Nanobody design against a NUDIX domain-containing protein

The target is a NUDIX domain-containing protein: MTDDDQDRDPALQFAALCHRRGRKGREVLLVTSSRGRWILPKGWPIDGQHPRQTALQEAWEEAGVKRGKPSKSALGSFESIKRFDDGEEIPCEIKVFEIKVQSMSKVFPEVKKRKRAWVSPKKAAKMIGDPALRDVFSML

Starting nanobody, numbered sequentially rather than by an antibody scheme: QLQLVESGGGLVQAGGSLRLSCTASGSIEEMGWFRQGPGKEREFVAVIDWENGKTYYVDSVKGRFTISRDNAKNTLYLQMNSLKSEDTAVYYCAAAGVHEEQEFYWGKGTRVTVSS

Structure prediction before any mutation:
Amino acid sequence: MTDDDQDRDPALQFAALCHRRGRKGREVLLVTSSRGRWILPKGWPIDGQHPRQTALQEAWEEAGVKRGKPSKSALGSFESIKRFDDGEEIPCEIKVFEIKVQSMSKVFPEVKKRKRAWVSPKKAAKMIGDPALRDVFSML
Amino acid sequence: QLQLVESGGGLVQAGGSLRLSCTASGSIEEMGWFRQGPGKEREFVAVIDWENGKTYYVDSVKGRFTISRDNAKNTLYLQMNSLKSEDTAVYYCAAAGVHEEQEFYWGKGTRVTVSS
């Protein structure tokens, strides 16, 4: 008999820490979730696609990053909690890839679903809705 | 202020083709197509960067739809091939002007109906 209460693997998501040089120094990109929280662009793994390319794809779809250079490996991995609408919570690992943004689009897939903001890393740490990710902005 | 005038919608049988046009009155940074099917939210279809011509598509239309532009006529096109019933929607032209980050304009839309 298979043990039905066996530990579940944590959920895994890939996130994009998009950054650029602005007039007043380094800026990072945040977007709103469907619930209005400020988050990094992120998504689920895609079979056959390297995680850095998934992070870049989510940055395009959710935030309008037209061109960017993703890091080869994750900048870091962060343990968080995924809460579903039915109240279920599971562990969720978030691997964050740095993306050096080269250009942005004003017309992109989720433009009408999300707000986006370029902010300093310090401001981003205060704005980010997931406390598990607060320290990622100091790693730039 | 940009004005967008769409044309080319109509009724077409599944497997058929249709070409949409959208003419803009003013300076364009980017233009694209969105659509809204019955009972669905408006979704992205395609965008083209006006200066460099790079294109981006939603996965569901890759290989079937082609976005293109005519700079001289300030006109955006969407060639739609191998149409399916799920492509039935009102298609909206969208454009970003060059002045401000939030300068984003919609056309009135053109209806495309794909019959079985």

All structures and binding outcomes here are computational predictions, and none has been measured.

1. The first mutant carries Y56V and Q102E, and it ranks higher than the starting design. Binder Y56 lies against target W60, in a helix, and target K66, in a strand, whereas the smaller valine keeps only the contact with the tryptophan. Binder position 102 has no consistent partner as glutamine or as glutamate. The contacts point toward position 56, but this pair of swaps cannot assign the credit. Both are carried forward as the baseline.

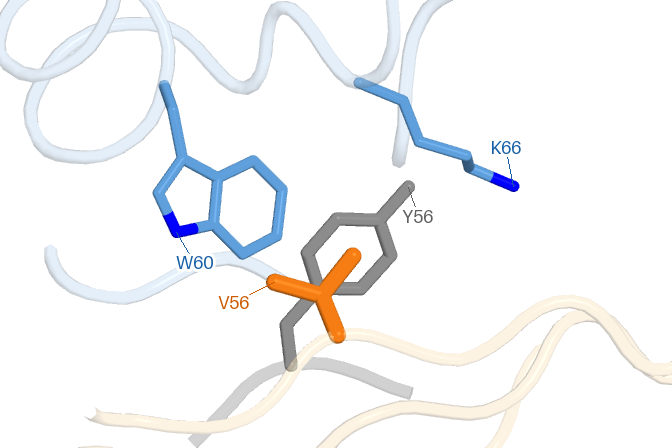
Y56V beside target W60 and K66, with the old side chain in gray, the new one in orange and target residues in blue. Each close-up shows one of several predicted models, with close polar atoms joined by dashes; the description keeps to bonds found in a majority of the models.

2. With H99G, predicted binding is essentially unchanged. The histidine only grazes target K106, while the glycine makes a backbone hydrogen bond to it. The added flexibility of glycine may offset the new bond, though the contacts alone do not explain the tie. The baseline keeps H99.

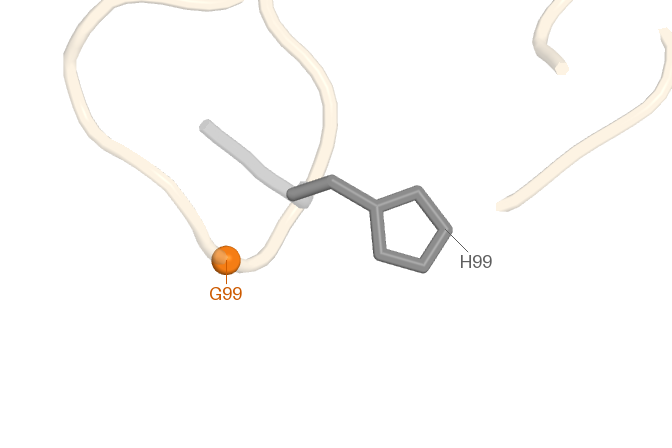
The H99G swap, with no target residue near enough to be drawn.

3. E100P scores below the baseline. Binder E100 brushes target K106, and proline loses even that. So faint a contact hardly accounts for the drop. Proline may restrict the shape of the binder loop, or a negative charge near the lysine may be useful at a distance. The swap is dropped.

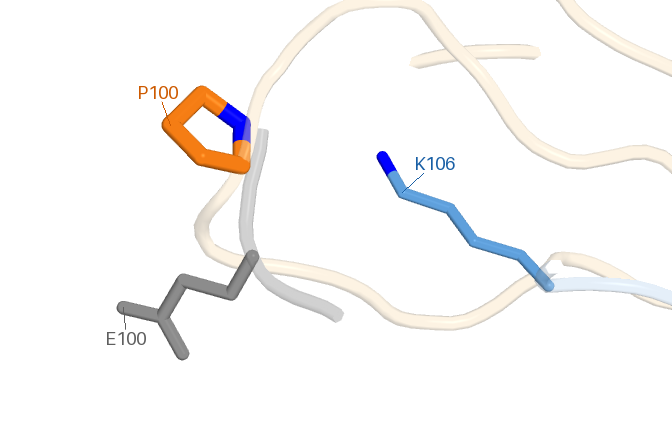
E100P shown with target K106.

4. The predicted effect of E29M is negative. Binder E29 rests against target K106, a loop residue, and forms a salt bridge with it. Methionine is flexible and uncharged, and it finds no lasting contact. The likely cost is that position 29 no longer engages the target, so the baseline is kept.

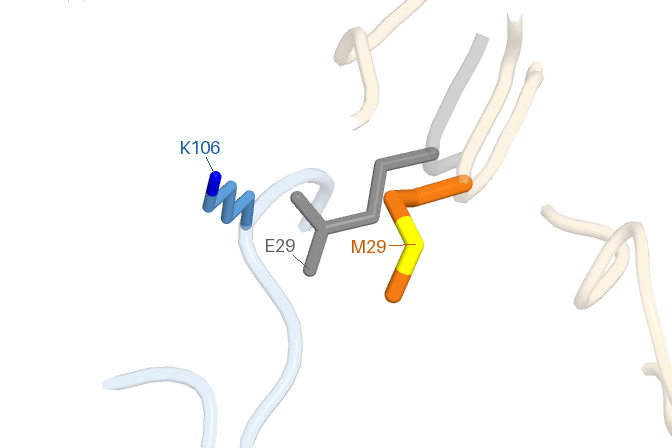
The E29M swap near target K106.

5. D49R ranks far lower than the baseline. Binder D49 forms a salt bridge with target K66, and with arginine there the nanobody cannot be placed on the target with confidence. A long, positive side chain facing a lysine plausibly turns attraction into repulsion, although there is no reliable structure to confirm it. D49 stays.

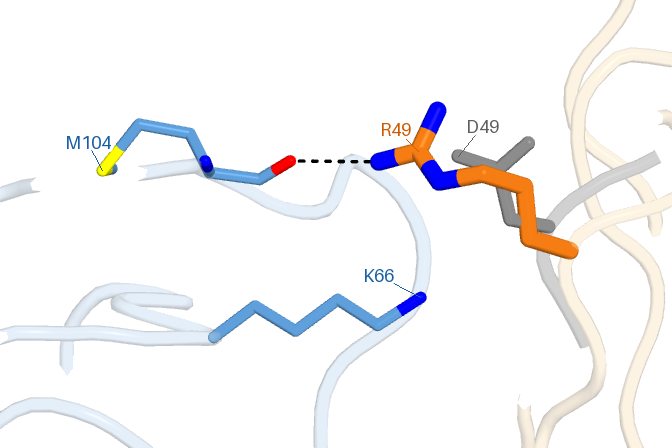
D49R with target K66 and M104.

6. For V56D, predicted binding is greatly reduced. The valine's nonpolar contact with target W60 gives way to a hydrogen bond, but the aspartate also sits close to the like-charged target E61. Elsewhere, binder F34 loses its packing against target V107. Repulsion and lost hydrophobic contact probably outweigh the new bond, and the mutant is set aside.

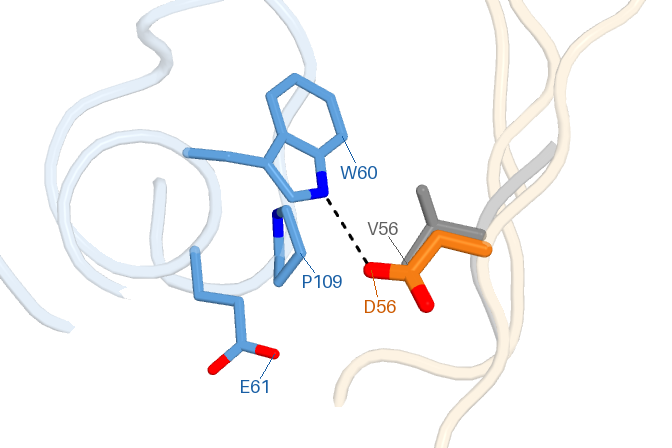
V56D with target W60, E61 and P109, the old binder superimposed on the new pose.

7. The E30G mutant ranks lower. Binder E30 forms a salt bridge with target K66, hydrogen-bonds to S105 and to the backbone of K106 and V107, and lies against S105 and V107. Glycine retains only a glancing contact with V107. The glutamate appears to suit this site because its carboxylate can meet both a positive charge and the hydrogen-bond donors of the target loop. E30 is retained.

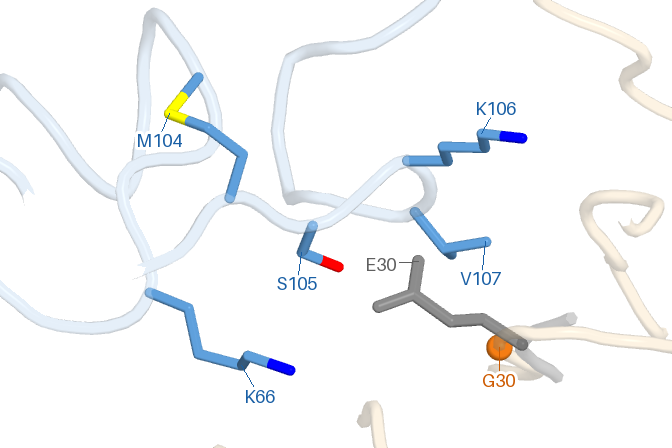
E30G among target K66, M104, S105, K106 and V107.

8. F104Y has a negative predicted effect. Binder F104 sits against target V107 and V111, while tyrosine keeps only V111. A salt bridge appears between binder E102 and target R116, but it is evidently not enough to compensate. The added hydroxyl may fit poorly beside these nonpolar valines and draw the ring away from V107. The baseline stands.

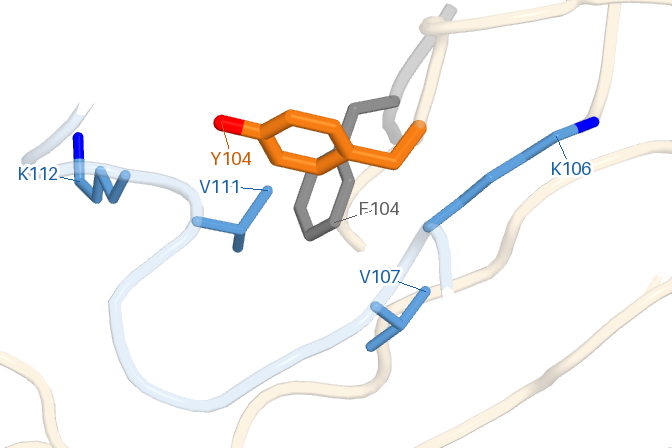
Binder swap F104Y with target K106, V107, V111 and K112.

9. G32L scores far below the baseline. Binder G32 is just within reach of target V107, and the leucine mutant yields no trustworthy model of the complex. Glycine probably leaves room for the target loop, room that a branched side chain would fill. G32 is kept.

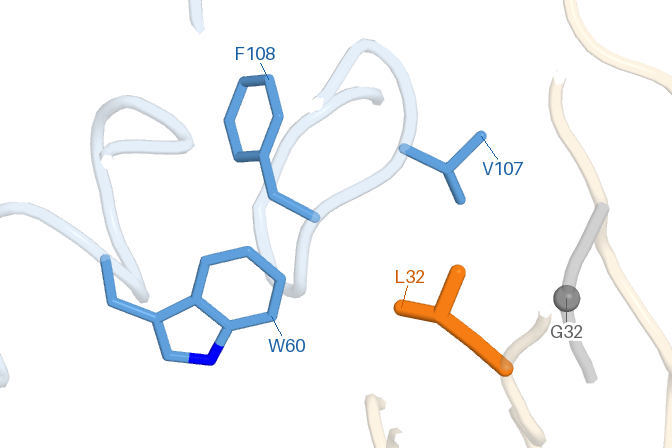
G32L with target W60, V107 and F108.

10. Together, E29W and V47Y sharply reduce predicted binding. In the baseline, binder E29 pairs with target K106, and binder V47 nestles against target W60 and V107. The double mutant has no dependable placement, so its contacts cannot be read. Either larger ring could crowd the interface, and the effects cannot be separated. Neither swap is kept.

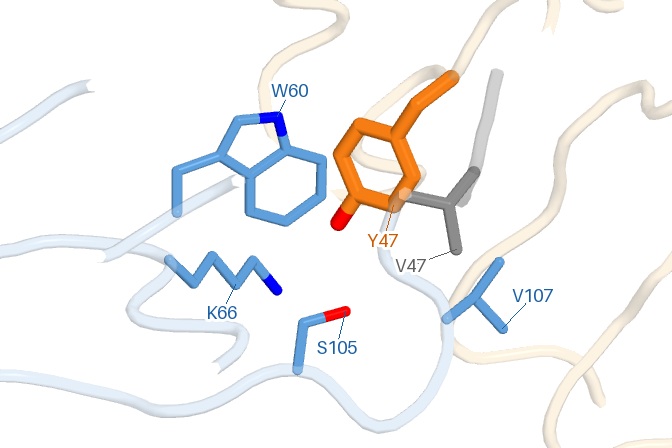
V47Y with target W60, K66, S105 and V107.

11. With F104V, predicted binding is improved. Binder F104 lies against target V107 and V111, whereas valine only skims K106 and V111. The gains come elsewhere: binder F34 meets target P109, binder R42 rests against target K112, and binder E102 forms a salt bridge with target R116. That bridge also appears with F104Y, so it is unlikely to be the whole explanation. A smaller nonpolar residue may let the surrounding surface settle closer. This mutant becomes the baseline.

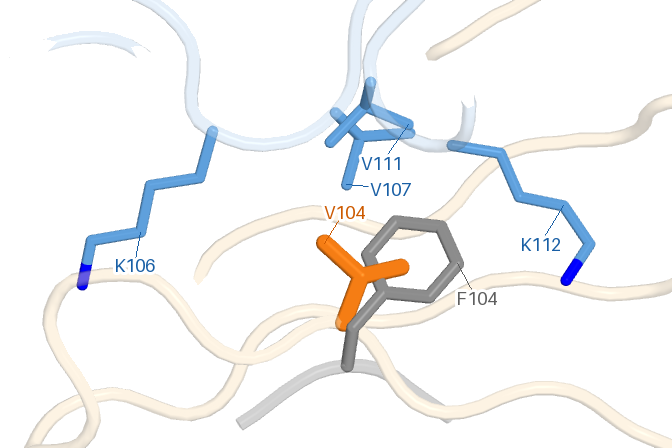
Binder swap F104V with target K106, V107, V111 and K112.

12. E29Y scores above the baseline. Tyrosine gives up the salt bridge with target K106, but still lies along that lysine and adds a hydrogen bond to the backbone of target M104. Set beside E29M, this suggests that position 29 can do without a charge as long as it keeps both packing and a polar link to the target. Y29 is carried forward.

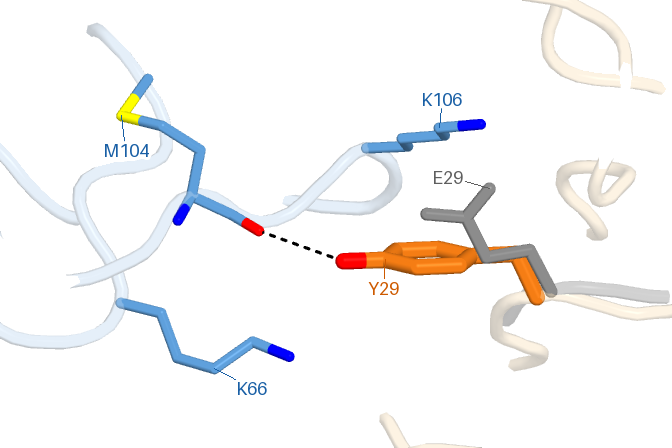
E29Y with target K66, M104 and K106.

13. V56Y, which restores the starting residue, ranks lower. Tyrosine keeps the valine's contact with target W60 and regains one with target K66, so lost contacts do not explain the result. The ring may hinder K66, which also pairs with binder E30 and D49. Since binder E102 is unchanged here, the comparison isolates a preference for valine over tyrosine in this background. V56 remains.

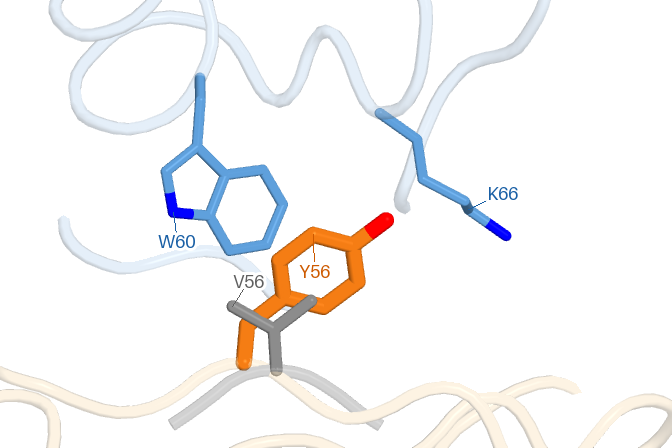
V56Y beside target W60 and K66.

14. For E30W combined with E102S, the predicted effect is strongly negative. The swaps remove the carboxylate that links binder position 30 to target K66 and the S105 to V107 loop, along with the one that pairs position 102 with target R116. No reliable arrangement of the complex emerges. The E30G result makes position 30 a likely contributor, but the share due to E102S is unknown. Both glutamates stay.

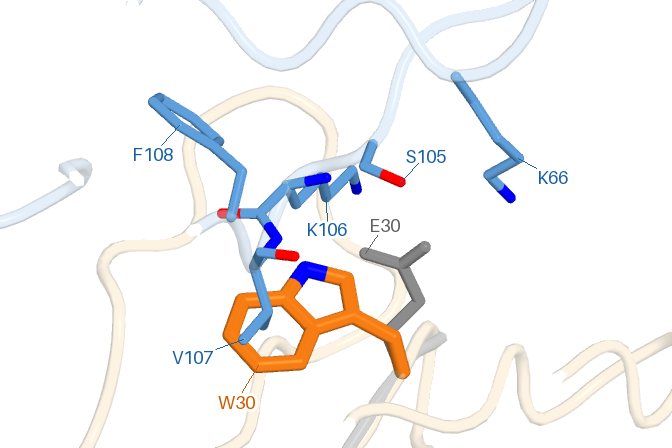
E30W with target K66, S105, K106, V107 and F108, the mutant superimposed on the earlier design's pose.

15. The mutant with D49R and A96D ranks far lower. The nanobody shifts on the target. Binder R49 lies against target W60 and hydrogen-bonds to the backbone of K66, replacing the aspartate's salt bridge. Binder A96 rests on target K106, while D96 contacts S105 and V107 and hydrogen-bonds to S105 and the K106 backbone. Binder F34 and A94 gain contacts with target V111 and V107, respectively, but binder Y29 lets go of target M104 and K106, and binder E30 loses its hydrogen bond to S105. The new contacts apparently fail to repay these losses. D49R is very unfavorable alone, so the effect of A96D is unresolved. Neither swap is adopted.

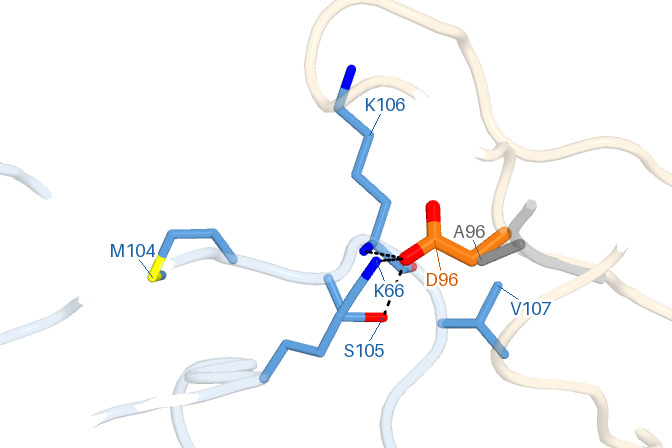
A96D with target K66, M104, S105, K106 and V107, the old binder superimposed on the new pose.

The best design is mutant 12, which carries E29Y, Y56V, Q102E and F104V. It ranks far higher than the starting nanobody, and its interface is predicted with confidence.

Final sequence: QLQLVESGGGLVQAGGSLRLSCTASGSIYEMGWFRQGPGKEREFVAVIDWENGKTVYVDSVKGRFTISRDNAKNTLYLQMNSLKSEDTAVYYCAAAGVHEEEEVYWGKGTRVTVSS

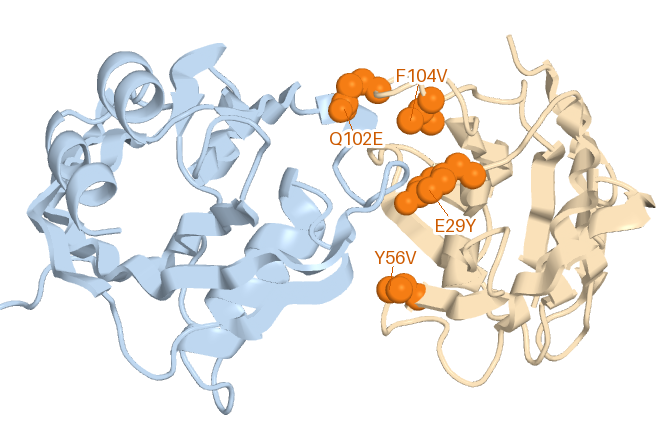
The whole final complex, with the target in pale blue, the binder in pale orange and the side chains that differ from the start as orange spheres.

The predictions favor a binder that meets the target's basic residues with acidic side chains. Binder E30 and D49 have the clearest support: both pair with target K66, and E30 also holds the S105 to V107 loop. Binder E102 and E41 pair with target R116 and K113, respectively, though neither is tested alone. At binder position 29, tyrosine is preferred, lying on target K106 and reaching the backbone of target M104. The same lysine also contacts binder A96 and makes backbone hydrogen bonds with binder G97, V98 and E100.

Against the nonpolar surface formed by target W60, V107, P109 and V111, the predictions favor compact valines over the aromatic residues tried at binder positions 56 and 104. In the final model, V56 contacts W60 and V104 contacts V107, with binder F34, F44, V47 and W106 completing the packing.

The predictions disfavor a positive charge at binder position 49, an acid at 56 near target E61, bulk at 32, proline at 100, methionine at 29 and loss of the glutamate at 30. Extra contacts alone do not ensure a higher rank, and the favored swaps all leave the salt bridges to target K66 in place.